# Reading a nanobody interface, one side chain at a time

Our target was a bacterial muconolactone isomerase domain-containing protein.

Target sequence: MKFLVLWELELARLSVEVVHAVMRMPEYAKKLTDQGKLEKRYHVVGKHGGAWIYDVSSNEELERMLAMAPVYNYSHYEVYPLAEMETPTEIVQPPEGTAQAEQHGE

Starting nanobody: EVQLVESGGGLVQPGRSLTLSCAASGFSVSSWLVGWYRQAPGKQRELVAAILGGNTAYADSVKGRFTISRDNAKNSIYLQMNSLRPEDTALYYCAAADQFGNSDEPYWGQGTQVTVSS

Here is the predicted structure of the unmutated complex.
């Protein structure tokens, strides 16, 4: 399941704690990328944040991955579930075994 | 290629001032988290000061004495160190991180030595 996650640091007060969190973000991102959980990372131009595409198995897994981010407590997050676009040829394909399933009273 | 080159370290007497410089290349100092860390012998590396956007952070031990600044045109950051104390003696590192995690690690310079002694 793929999710577009928009996140942005809340920079009203930069602190030692926020600096430490930011310095650990590369390690977090590398770990998730190596595990196949973080597919793509984009910077959002003009903001201190990213548009990251996660690929995880459930909403609960996504929530855990976001909560593990060093900057989690210092950021605003927006989450958008993504779906593949459907093509017409995939819509009209009949189910396998439909003719066998019509064996009535037999 | 990202590079950070520190300069301006030296031997100074207590109570005096010193300015450290860090020339950056391969990224814009205006858009990344940039700052200064220091490491004294036998101690862990610690944050001294950092700047991101229009915001700064300082370690409690240097507040009121040290000032970080940025010159976007020269792609450089500076640390003005006033009222220096013997406990400020350390190797000072310029550091930079892409806050978006695009690299595997933050970037570090080689360091410049500051020694505060009578």
């Amino acid at each position: 399941m793929k999710f577009l996650v928009l996140w942005e640091l809340e920079l009203a007060r930069l602190s030692v704690e926020v600096v430490h969190a930011v310095m650990r973000m590369p390690e977090y991102a590398k770990k998730l990328t190596d595990q196949g959980k973080l597919e793509k990372r984009y910077h959002v131009v003009g903001k201190h944040g990213g548009a990251w595409i996660y690929d995880v198995s459930s909403n609960e897994e996504l929530e855990r991955m976001l909560a593990m981010a060093p900057v989690y407590n210092y950021s605003h997050y927006e989450v958008y579930p993504l779906a593949e676009m459907e093509t017409p040829t995939e819509i009209v394909q009949p189910p396998e075994g439909t003719a066998q399933a019509e064996q009535h009273g037999e | 290629e990202v590079q950070l080159v520190e300069s301006g370290g030296g031997l100074v007497q207590p109570g005096r001032s010193l300015t450290l410089s860090c020339a950056a290349s391969g990224f814009s100092v205006s858009s990344w988290l940039v700052g200064w860390y220091r490491q004294a012998p036998g101690k862990q590396r610690e944050l001294v000061a950092a700047i991101l956007g229009g915001n700064t952070a300082y370690a409690d031990s240097v507040k009121g004495r040290f000032t970080i600044s940025r010159d976007n045109a020269k792609n450089s950051i500076y640390l003005q160190m006033n009222s220096l104390r013997p406990e400020d003696t350390a190797l000072y590192y310029c550091a930079a991180a892409d806050q978006f995690g695009n690299s595997d690690e933050p970037y570090w310079g080689q360091g410049t030595q500051v020694t505060v002694s009578s």

All the structures and binding outcomes here were computed, and none was measured.

## Round 1: Asp104His

Let's begin with Asp104His, which left the binder predicted to bind about as well as before. Position 104, numbering straight along the chain, sat in CDR3, the third binding loop. Aspartate had rested against the target's Lys30, whereas histidine only grazed its Pro26. An acid beside a lysine looks attractive, but it apparently contributed little here. The starting design remained the running best.

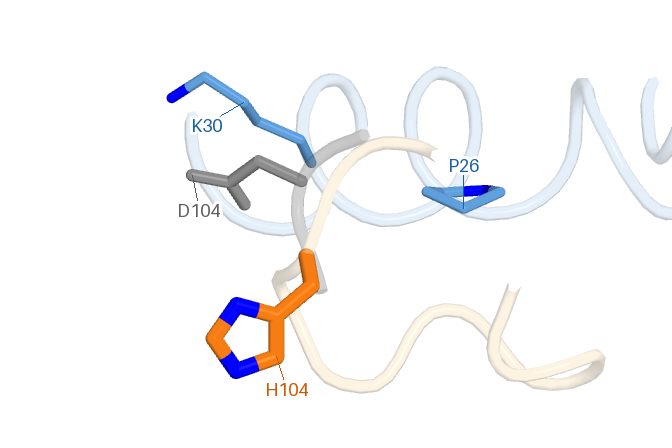
Asp104His beside target Pro26 and Lys30, with the old side chain in gray, the new one in orange and target residues in blue. Only one of the repeated predictions is pictured each time, with dashes for its possible hydrogen bonds; some don't hold up in repeat predictions, and the text doesn't count them.

## Round 2: Phe100Gly

With Phe100Gly, predicted affinity improved over the running best. This CDR3 phenylalanine had lain against the target's Trp7, His43, His48 and Gly49. Glycine gave up that packing, and its backbone instead hydrogen-bonded to target Trp52 and the His43 backbone. Nearby, the binder's Asp98 gained a hydrogen bond to target His43. Removing the ring probably let the loop itself settle against the target's strands. The mutation was carried forward.

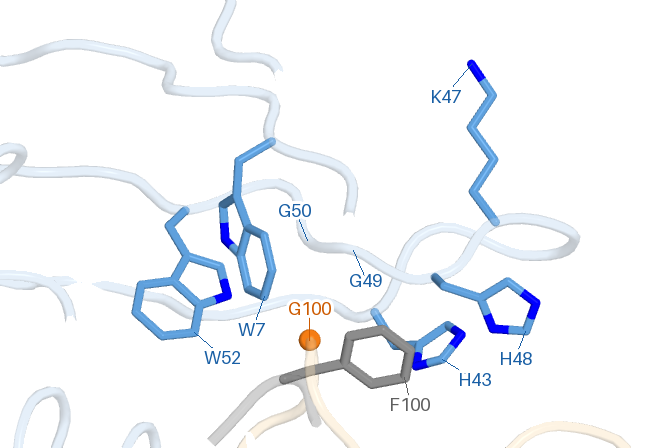
Phe100Gly among target Trp7, His43, His48, Gly49 and Trp52.

## Round 3: Ala97Val

Due to Ala97Val, the modelled interaction was reinforced. At the base of CDR3, alanine had scarcely reached Val22 and Met23 on a target helix. Valine pressed against both, and against Pro26 as well. Its extra methyl groups seem to have filled a nonpolar gap, outweighing a lost hydrogen bond between the binder's Gln99 and target His48. Val97 joined Gly100 in the running best.

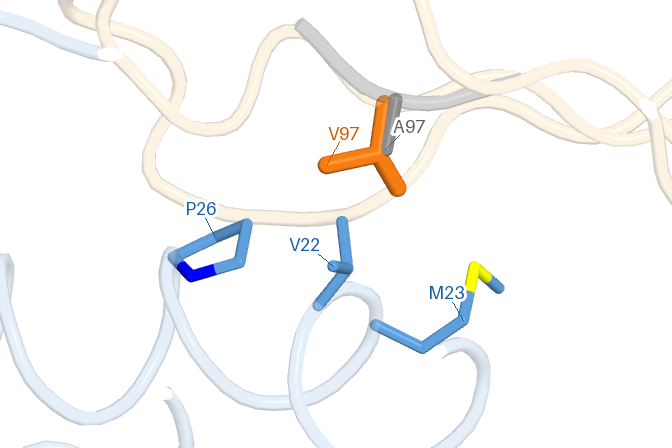
Ala97Val facing target Val22, Met23 and Pro26.

## Round 4: Asn55Arg

The binder bearing Asn55Arg was predicted to engage the target about as tightly as the running best did. In CDR2, asparagine had hydrogen-bonded to the backbone of target Leu11 and touched Leu14. Arginine stretched along that target loop from Leu11 to Arg13, bonding to the Leu11 and Ala12 backbones. Perhaps the cost of ordering such a flexible side chain cancelled the gain. Asn55 stayed.

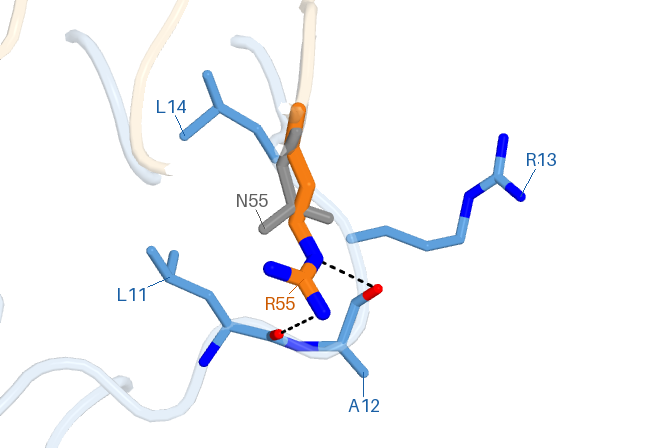
Asn55Arg alongside target Leu11, Ala12, Arg13 and Leu14.

## Round 5: Gly100Asn

For the Gly100Asn variant, computed binding was worse. Asparagine kept the backbone bond to target Trp52 and made hydrogen bonds to His43 and the backbones of Gly49 and Gly50. So where was the cost? Glycine's backbone pairing with target His43 disappeared, and the binder's Asp98 lost its hold on the same histidine. The side chain may have displaced a better arrangement of the loop, and Gly100 was retained.

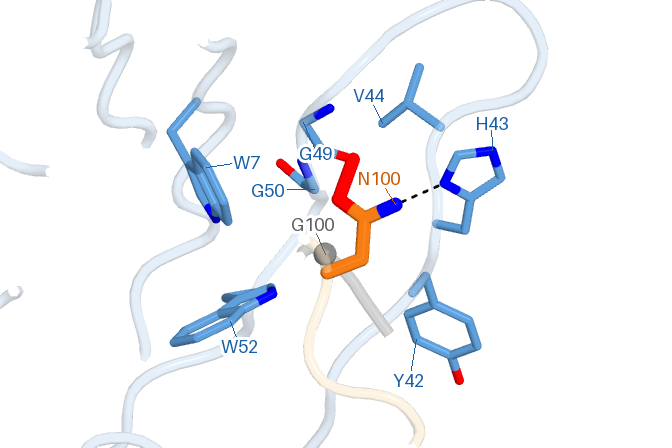
Gly100Asn with target His43, Gly49, Gly50 and Trp52.

## Round 6: Gln99Pro

As for Gln99Pro, the binder ended up with much the same predicted affinity. This CDR3 glutamine had touched target Trp7, Leu9, Val22 and His48, while proline met only His43 and His48. Farther along the loop, the binder's Gly101 and Asn102 picked up hydrogen bonds to target Arg41 and the Tyr42 backbone, respectively. Those gains may have offset the lost packing. The running best did not change.

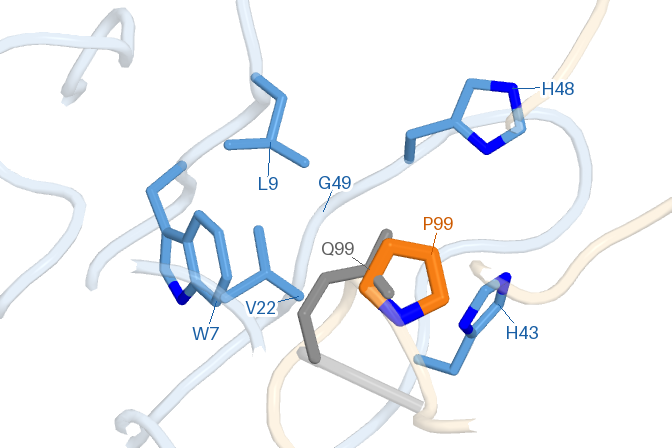
Gln99Pro near target Trp7, Leu9, Val22, His43 and His48.

## Round 7: Leu52Tyr

With Leu52Tyr, expected affinity fell below that of the running best. The CDR2 leucine had nestled against target Leu11, Leu14 and His48, and tyrosine kept those partners while adding Leu9. Elsewhere, however, the binder's Leu33 came off target Met23, and its Asp98 came off target His43. I suspect the larger ring nudged the binder out of position. Leucine was kept.

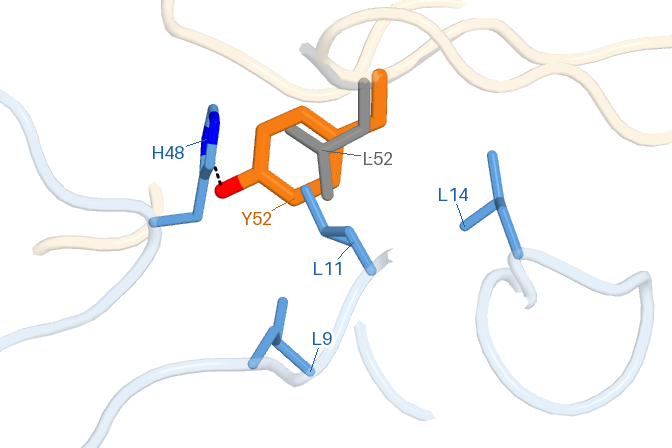
Leu52Tyr against target Leu9, Leu11, Leu14 and His48.

## Round 8: Gly101Phe

Gly101Phe undermined the predicted interaction. Glycine at this CDR3 position had only skimmed the target, whereas phenylalanine reached its Trp7, Val22, Met25, Pro26 and Trp52. That sounds like a good home for an aromatic ring, but the binder's Asp98 let go of target His43, and its Gln99 lost target Trp7. Making room for the ring may have distorted the loop, and the mutation was dropped.

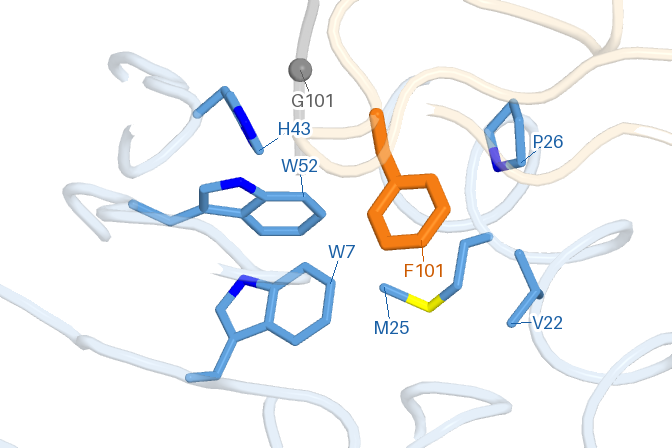
Gly101Phe amid target Trp7, Val22, Met25, Pro26 and Trp52.

## Round 9: Val97Phe

The binder bearing Val97Phe was predicted to engage the target far less tightly than the running best did. Phenylalanine still touched target Val22 and Met23, but no longer Pro26. The binder's Leu33 and Ala50 also lost their respective contacts with target Met23 and Val19. A space that suited valine was probably too small for a ring, which would have pushed the helix and binder apart. Val97 stayed.

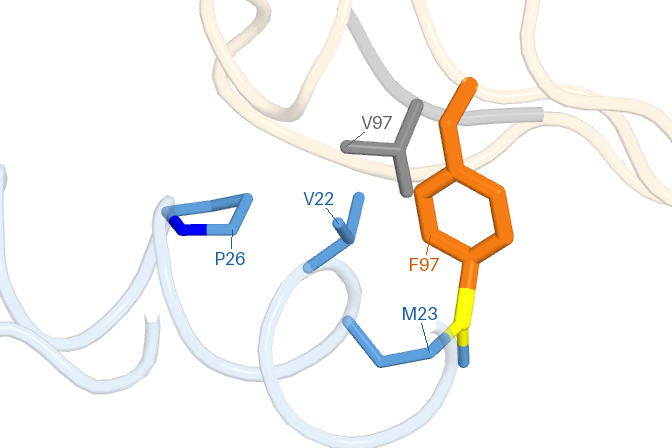
Val97Phe beside target Val22, Met23 and Pro26.

## Round 10: Asp104Ser

For the Asp104Ser variant, modelled binding was essentially no different. By now, the binder's Asp104 both leaned on target Lys30 and formed a salt bridge with target Arg41. Serine preserved the Lys30 contact without the bridge, while the backbone of binder Gly101 gained a bond to that arginine. Salt bridges often net little because water competes for the charges, and again this charge looked dispensable. The running best kept aspartate.

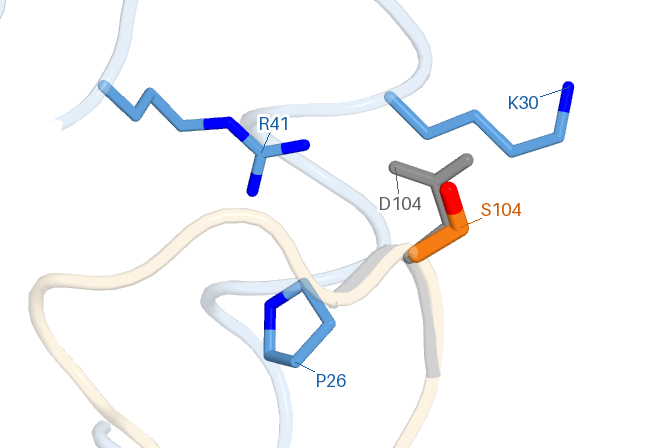
Asp104Ser with target Pro26, Lys30 and Arg41.

## Round 11: Pro106Ala

As for Pro106Ala, the binder ended up binding worse in the prediction. Late in CDR3, proline had sat against target Met23 and Pro26, which alanine could hardly reach. New hydrogen bonds appeared elsewhere in the loop, but the link from binder Asp98 to target His43 went missing. Proline likely supplied both a nonpolar surface and a useful restraint on the backbone, and it stayed in place.

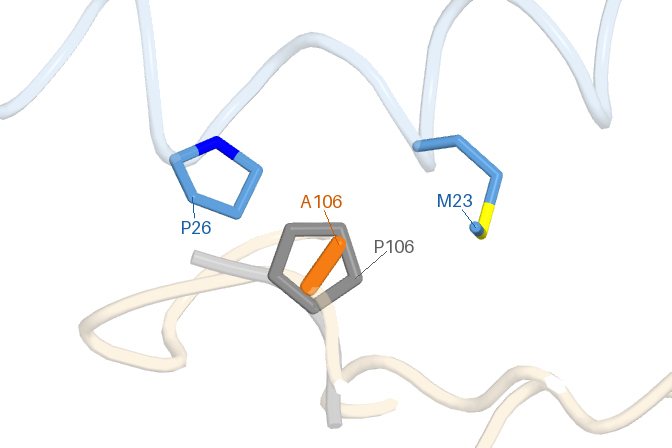
Pro106Ala next to target Met23 and Pro26.

## Round 12: Gln99Val

With Gln99Val, computed affinity rose above that of the running best. Valine maintained the packing on target Trp7, Leu9 and His48, though not Val22. Its backbone also hydrogen-bonded to target His43, as the binder's Gly100 lost its own bond there. A compact, nonpolar side chain plausibly suited this greasy patch better than a flexible one whose amide had to shed water. Val99 was carried forward with Val97 and Gly100.

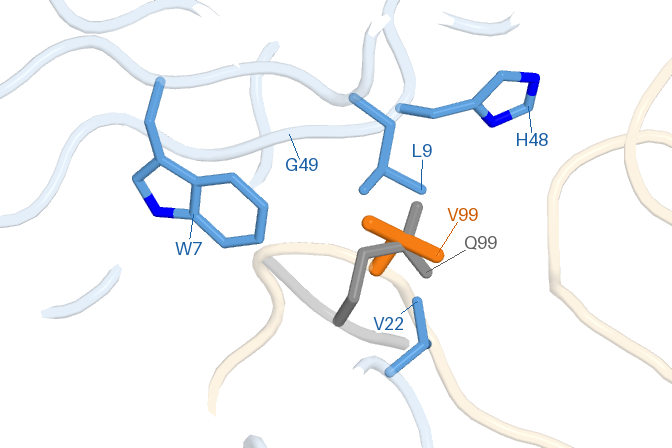
Gln99Val among target Trp7, Leu9, Val22 and His48.

## Round 13: Val97Gly

Due to Val97Gly, the modelled interaction was weakened. Valine had covered target Val22 and Met23, but glycine merely brushed Met23, and the binder's Asp98 again parted from target His43. Put this beside alanine and phenylalanine at the same position, and you can infer a preference for size: enough to reach the helix without crowding it. Valine was retained.

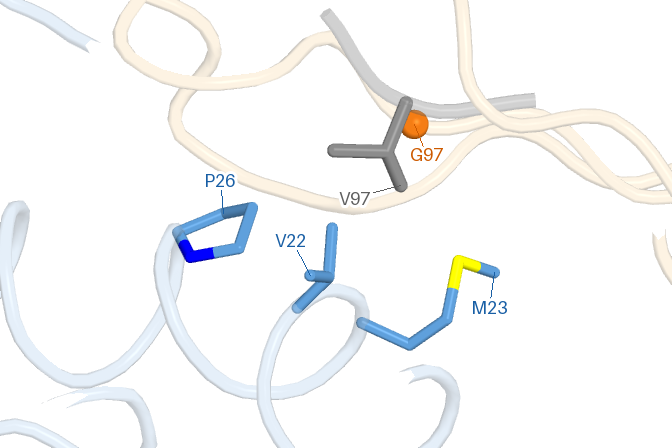
Val97Gly opposite target Val22, Met23 and Pro26.

## Round 14: Gly101Val

The binder bearing Gly101Val was expected to hold the target less tightly than the running best did. Where glycine had made little contact, valine met target Met25, Pro26, Arg41 and Trp52. In exchange, binder Val97 lost target Val22, and binder Val99 lost its backbone bond to target His43. As with phenylalanine, added bulk here seemed to unsettle the neighbours. Gly101 remained.

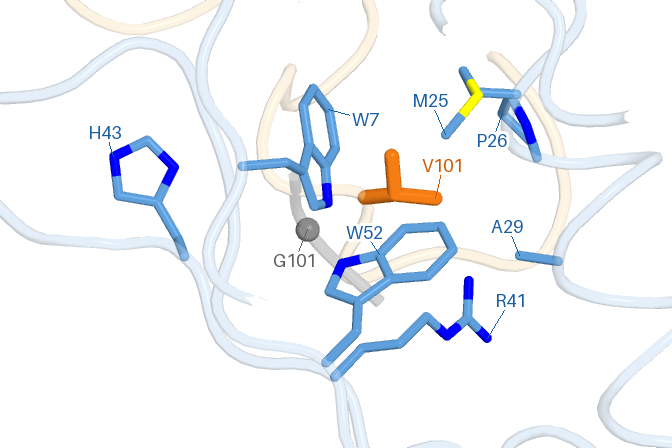
Gly101Val near target Met25, Pro26, Arg41 and Trp52.

## Round 15: Val99Asn

For the Val99Asn variant, predicted binding was far worse. Asparagine touched and hydrogen-bonded to target His48, but surrendered the packing on Trp7 and Leu9 and the backbone bond to His43. Proline had also left Trp7 and Leu9, at little cost relative to glutamine, so lost packing was probably only part of the story. Holding a short, polar amide in nonpolar surroundings may have added a penalty. Val99 stayed.

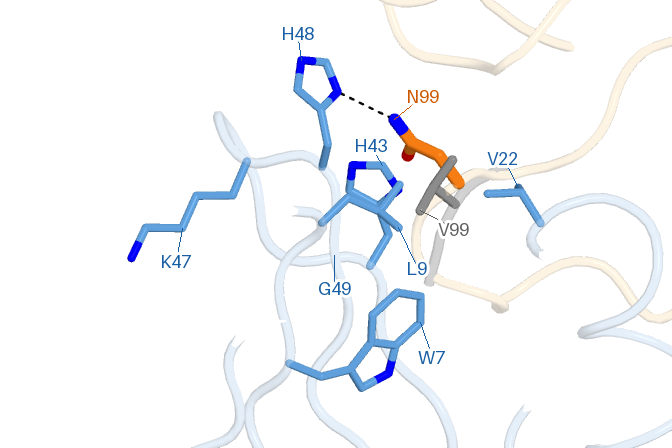
Val99Asn with target Trp7, Leu9, His43 and His48.

## Round 16: Gly100Gln

With Gly100Gln, modelled affinity dropped sharply versus the running best. Glutamine preserved glycine's backbone bond to target Trp52 and added hydrogen bonds to His43 and the Gly49 backbone. Yet binder Asp98 lost target His43, and binder Leu52 lost target Leu14, just as they had with asparagine here. The new bonds apparently could not repay the cost of accommodating a side chain. Glycine was kept.

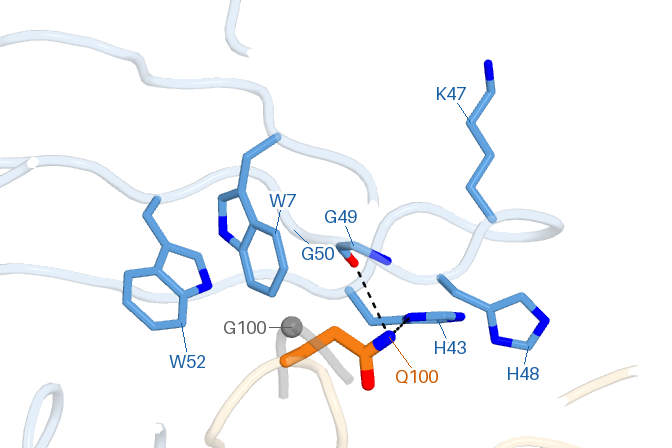
Gly100Gln beside target His43, Gly49 and Trp52.

## Round 17: Glu105Tyr

Glu105Tyr left the predicted interaction essentially undisturbed. At this CDR3 position, glutamate and tyrosine alike made only glancing contact with target Pro26, and no other contacts shifted. Trading an acid for an aromatic ring is a big chemical change, but the target presumably saw too little of either for it to matter. The mutation was not carried forward.

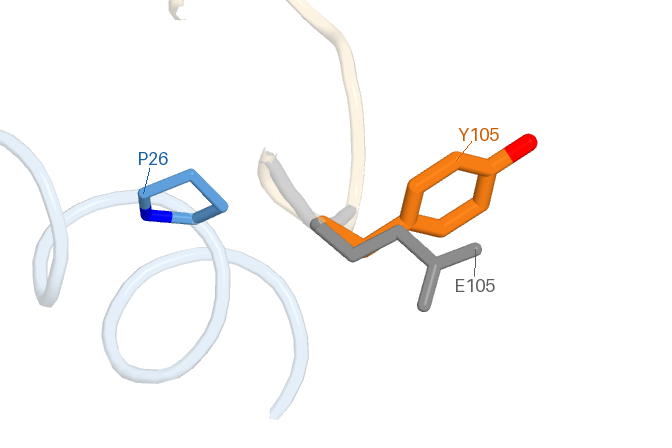
Glu105Tyr near target Pro26.

## Round 18: Ser31Asp

The binder bearing Ser31Asp was computed to engage the target about as tightly as the running best did. Serine, in CDR1, had been at the very edge of target His48's reach, and so was aspartate. The binder's framework residue Leu47 gained contact with target His20, to no evident benefit. The added charge seemed to find no close partner, and Ser31 stayed.

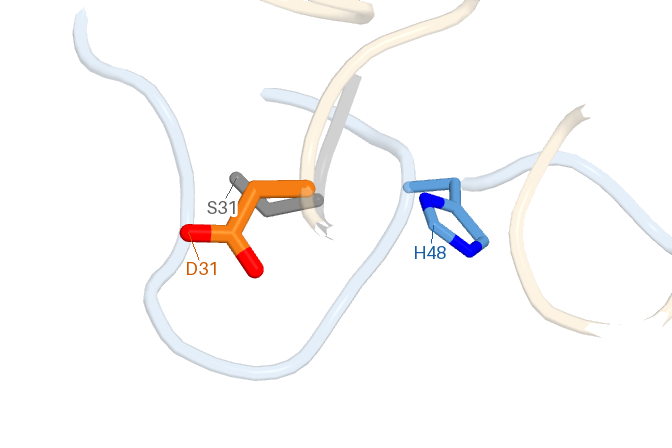
Ser31Asp next to target His48.

## Round 19: Gly100Trp

For the Gly100Trp variant, the interface was predicted to bind far worse. Tryptophan kept the backbone bond to target Trp52, spread across Trp7, Leu9, His43, Gly49 and Gly50, and hydrogen-bonded to the His48 backbone. Meanwhile, binder Val99 lost target His43 and His48, meeting Val22 and Met25 instead. The large ring appears to have shouldered its neighbour aside, and glycine remained in the running best.

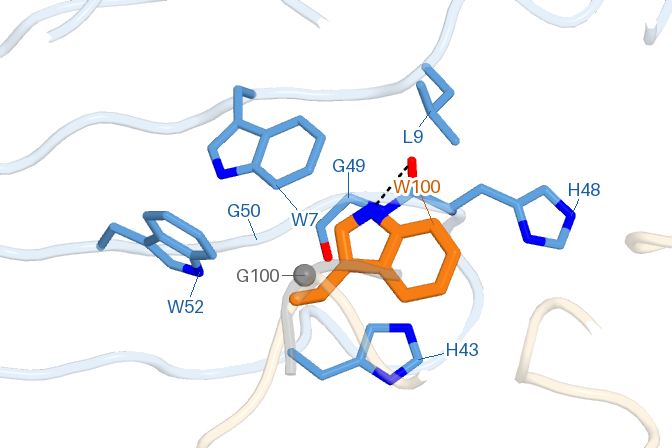
Gly100Trp among target Trp7, Leu9, His43, His48, Gly49, Gly50 and Trp52.

## The overall best design

The highest-ranked variant carried Ala97Val + Gln99Val + Phe100Gly. It was predicted to bind far better than the starting design, and its interface was modelled with confidence.

Final sequence: EVQLVESGGGLVQPGRSLTLSCAASGFSVSSWLVGWYRQAPGKQRELVAAILGGNTAYADSVKGRFTISRDNAKNSIYLQMNSLRPEDTALYYCAAVDVGGNSDEPYWGQGTQVTVSS

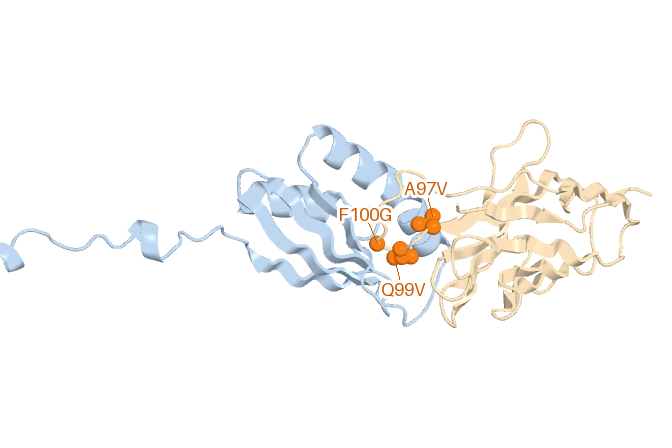
The whole final complex, with the target in pale blue, the binder in pale orange and the side chains that differ from the start as orange spheres.

## What this target wants from a binder

So what should you take away? First, the predictions favored nonpolar cover for the target helix bearing Val19, Val22, Met23 and Pro26. The binder supplied it through Val97 and Pro106, together with Leu33, Tyr37, Leu47, Ala50 and Trp108, which were never varied. At position 97, valine beat both smaller and larger residues, and at 106, proline beat alanine. Against the target's Leu11 and Leu14, binder position 52 did better with leucine than with tyrosine.

Second, they favored a compact CDR3 against the target's strands. Binder Val99 offered a small hydrophobic group to target Trp7 and Leu9, while glycine outranked every alternative tried at binder positions 100 and 101. That arrangement placed binder Asp98 and the Val99 backbone on target His43, the Gly100 backbone on target Trp52, and the Asn102 and Ser103 backbones on target Arg41. Binder positions 31, 55, 104 and 105 tolerated the substitutions tried, without gain.

Finally, the predictions argued against an aromatic ring at binder position 97, asparagine at 99, and added bulk at 100 or 101. Several poorer variants made handsome new contacts while their neighbours lost old ones. What the predictions favored was a side chain that fitted its own space and left the rest of the loop seated.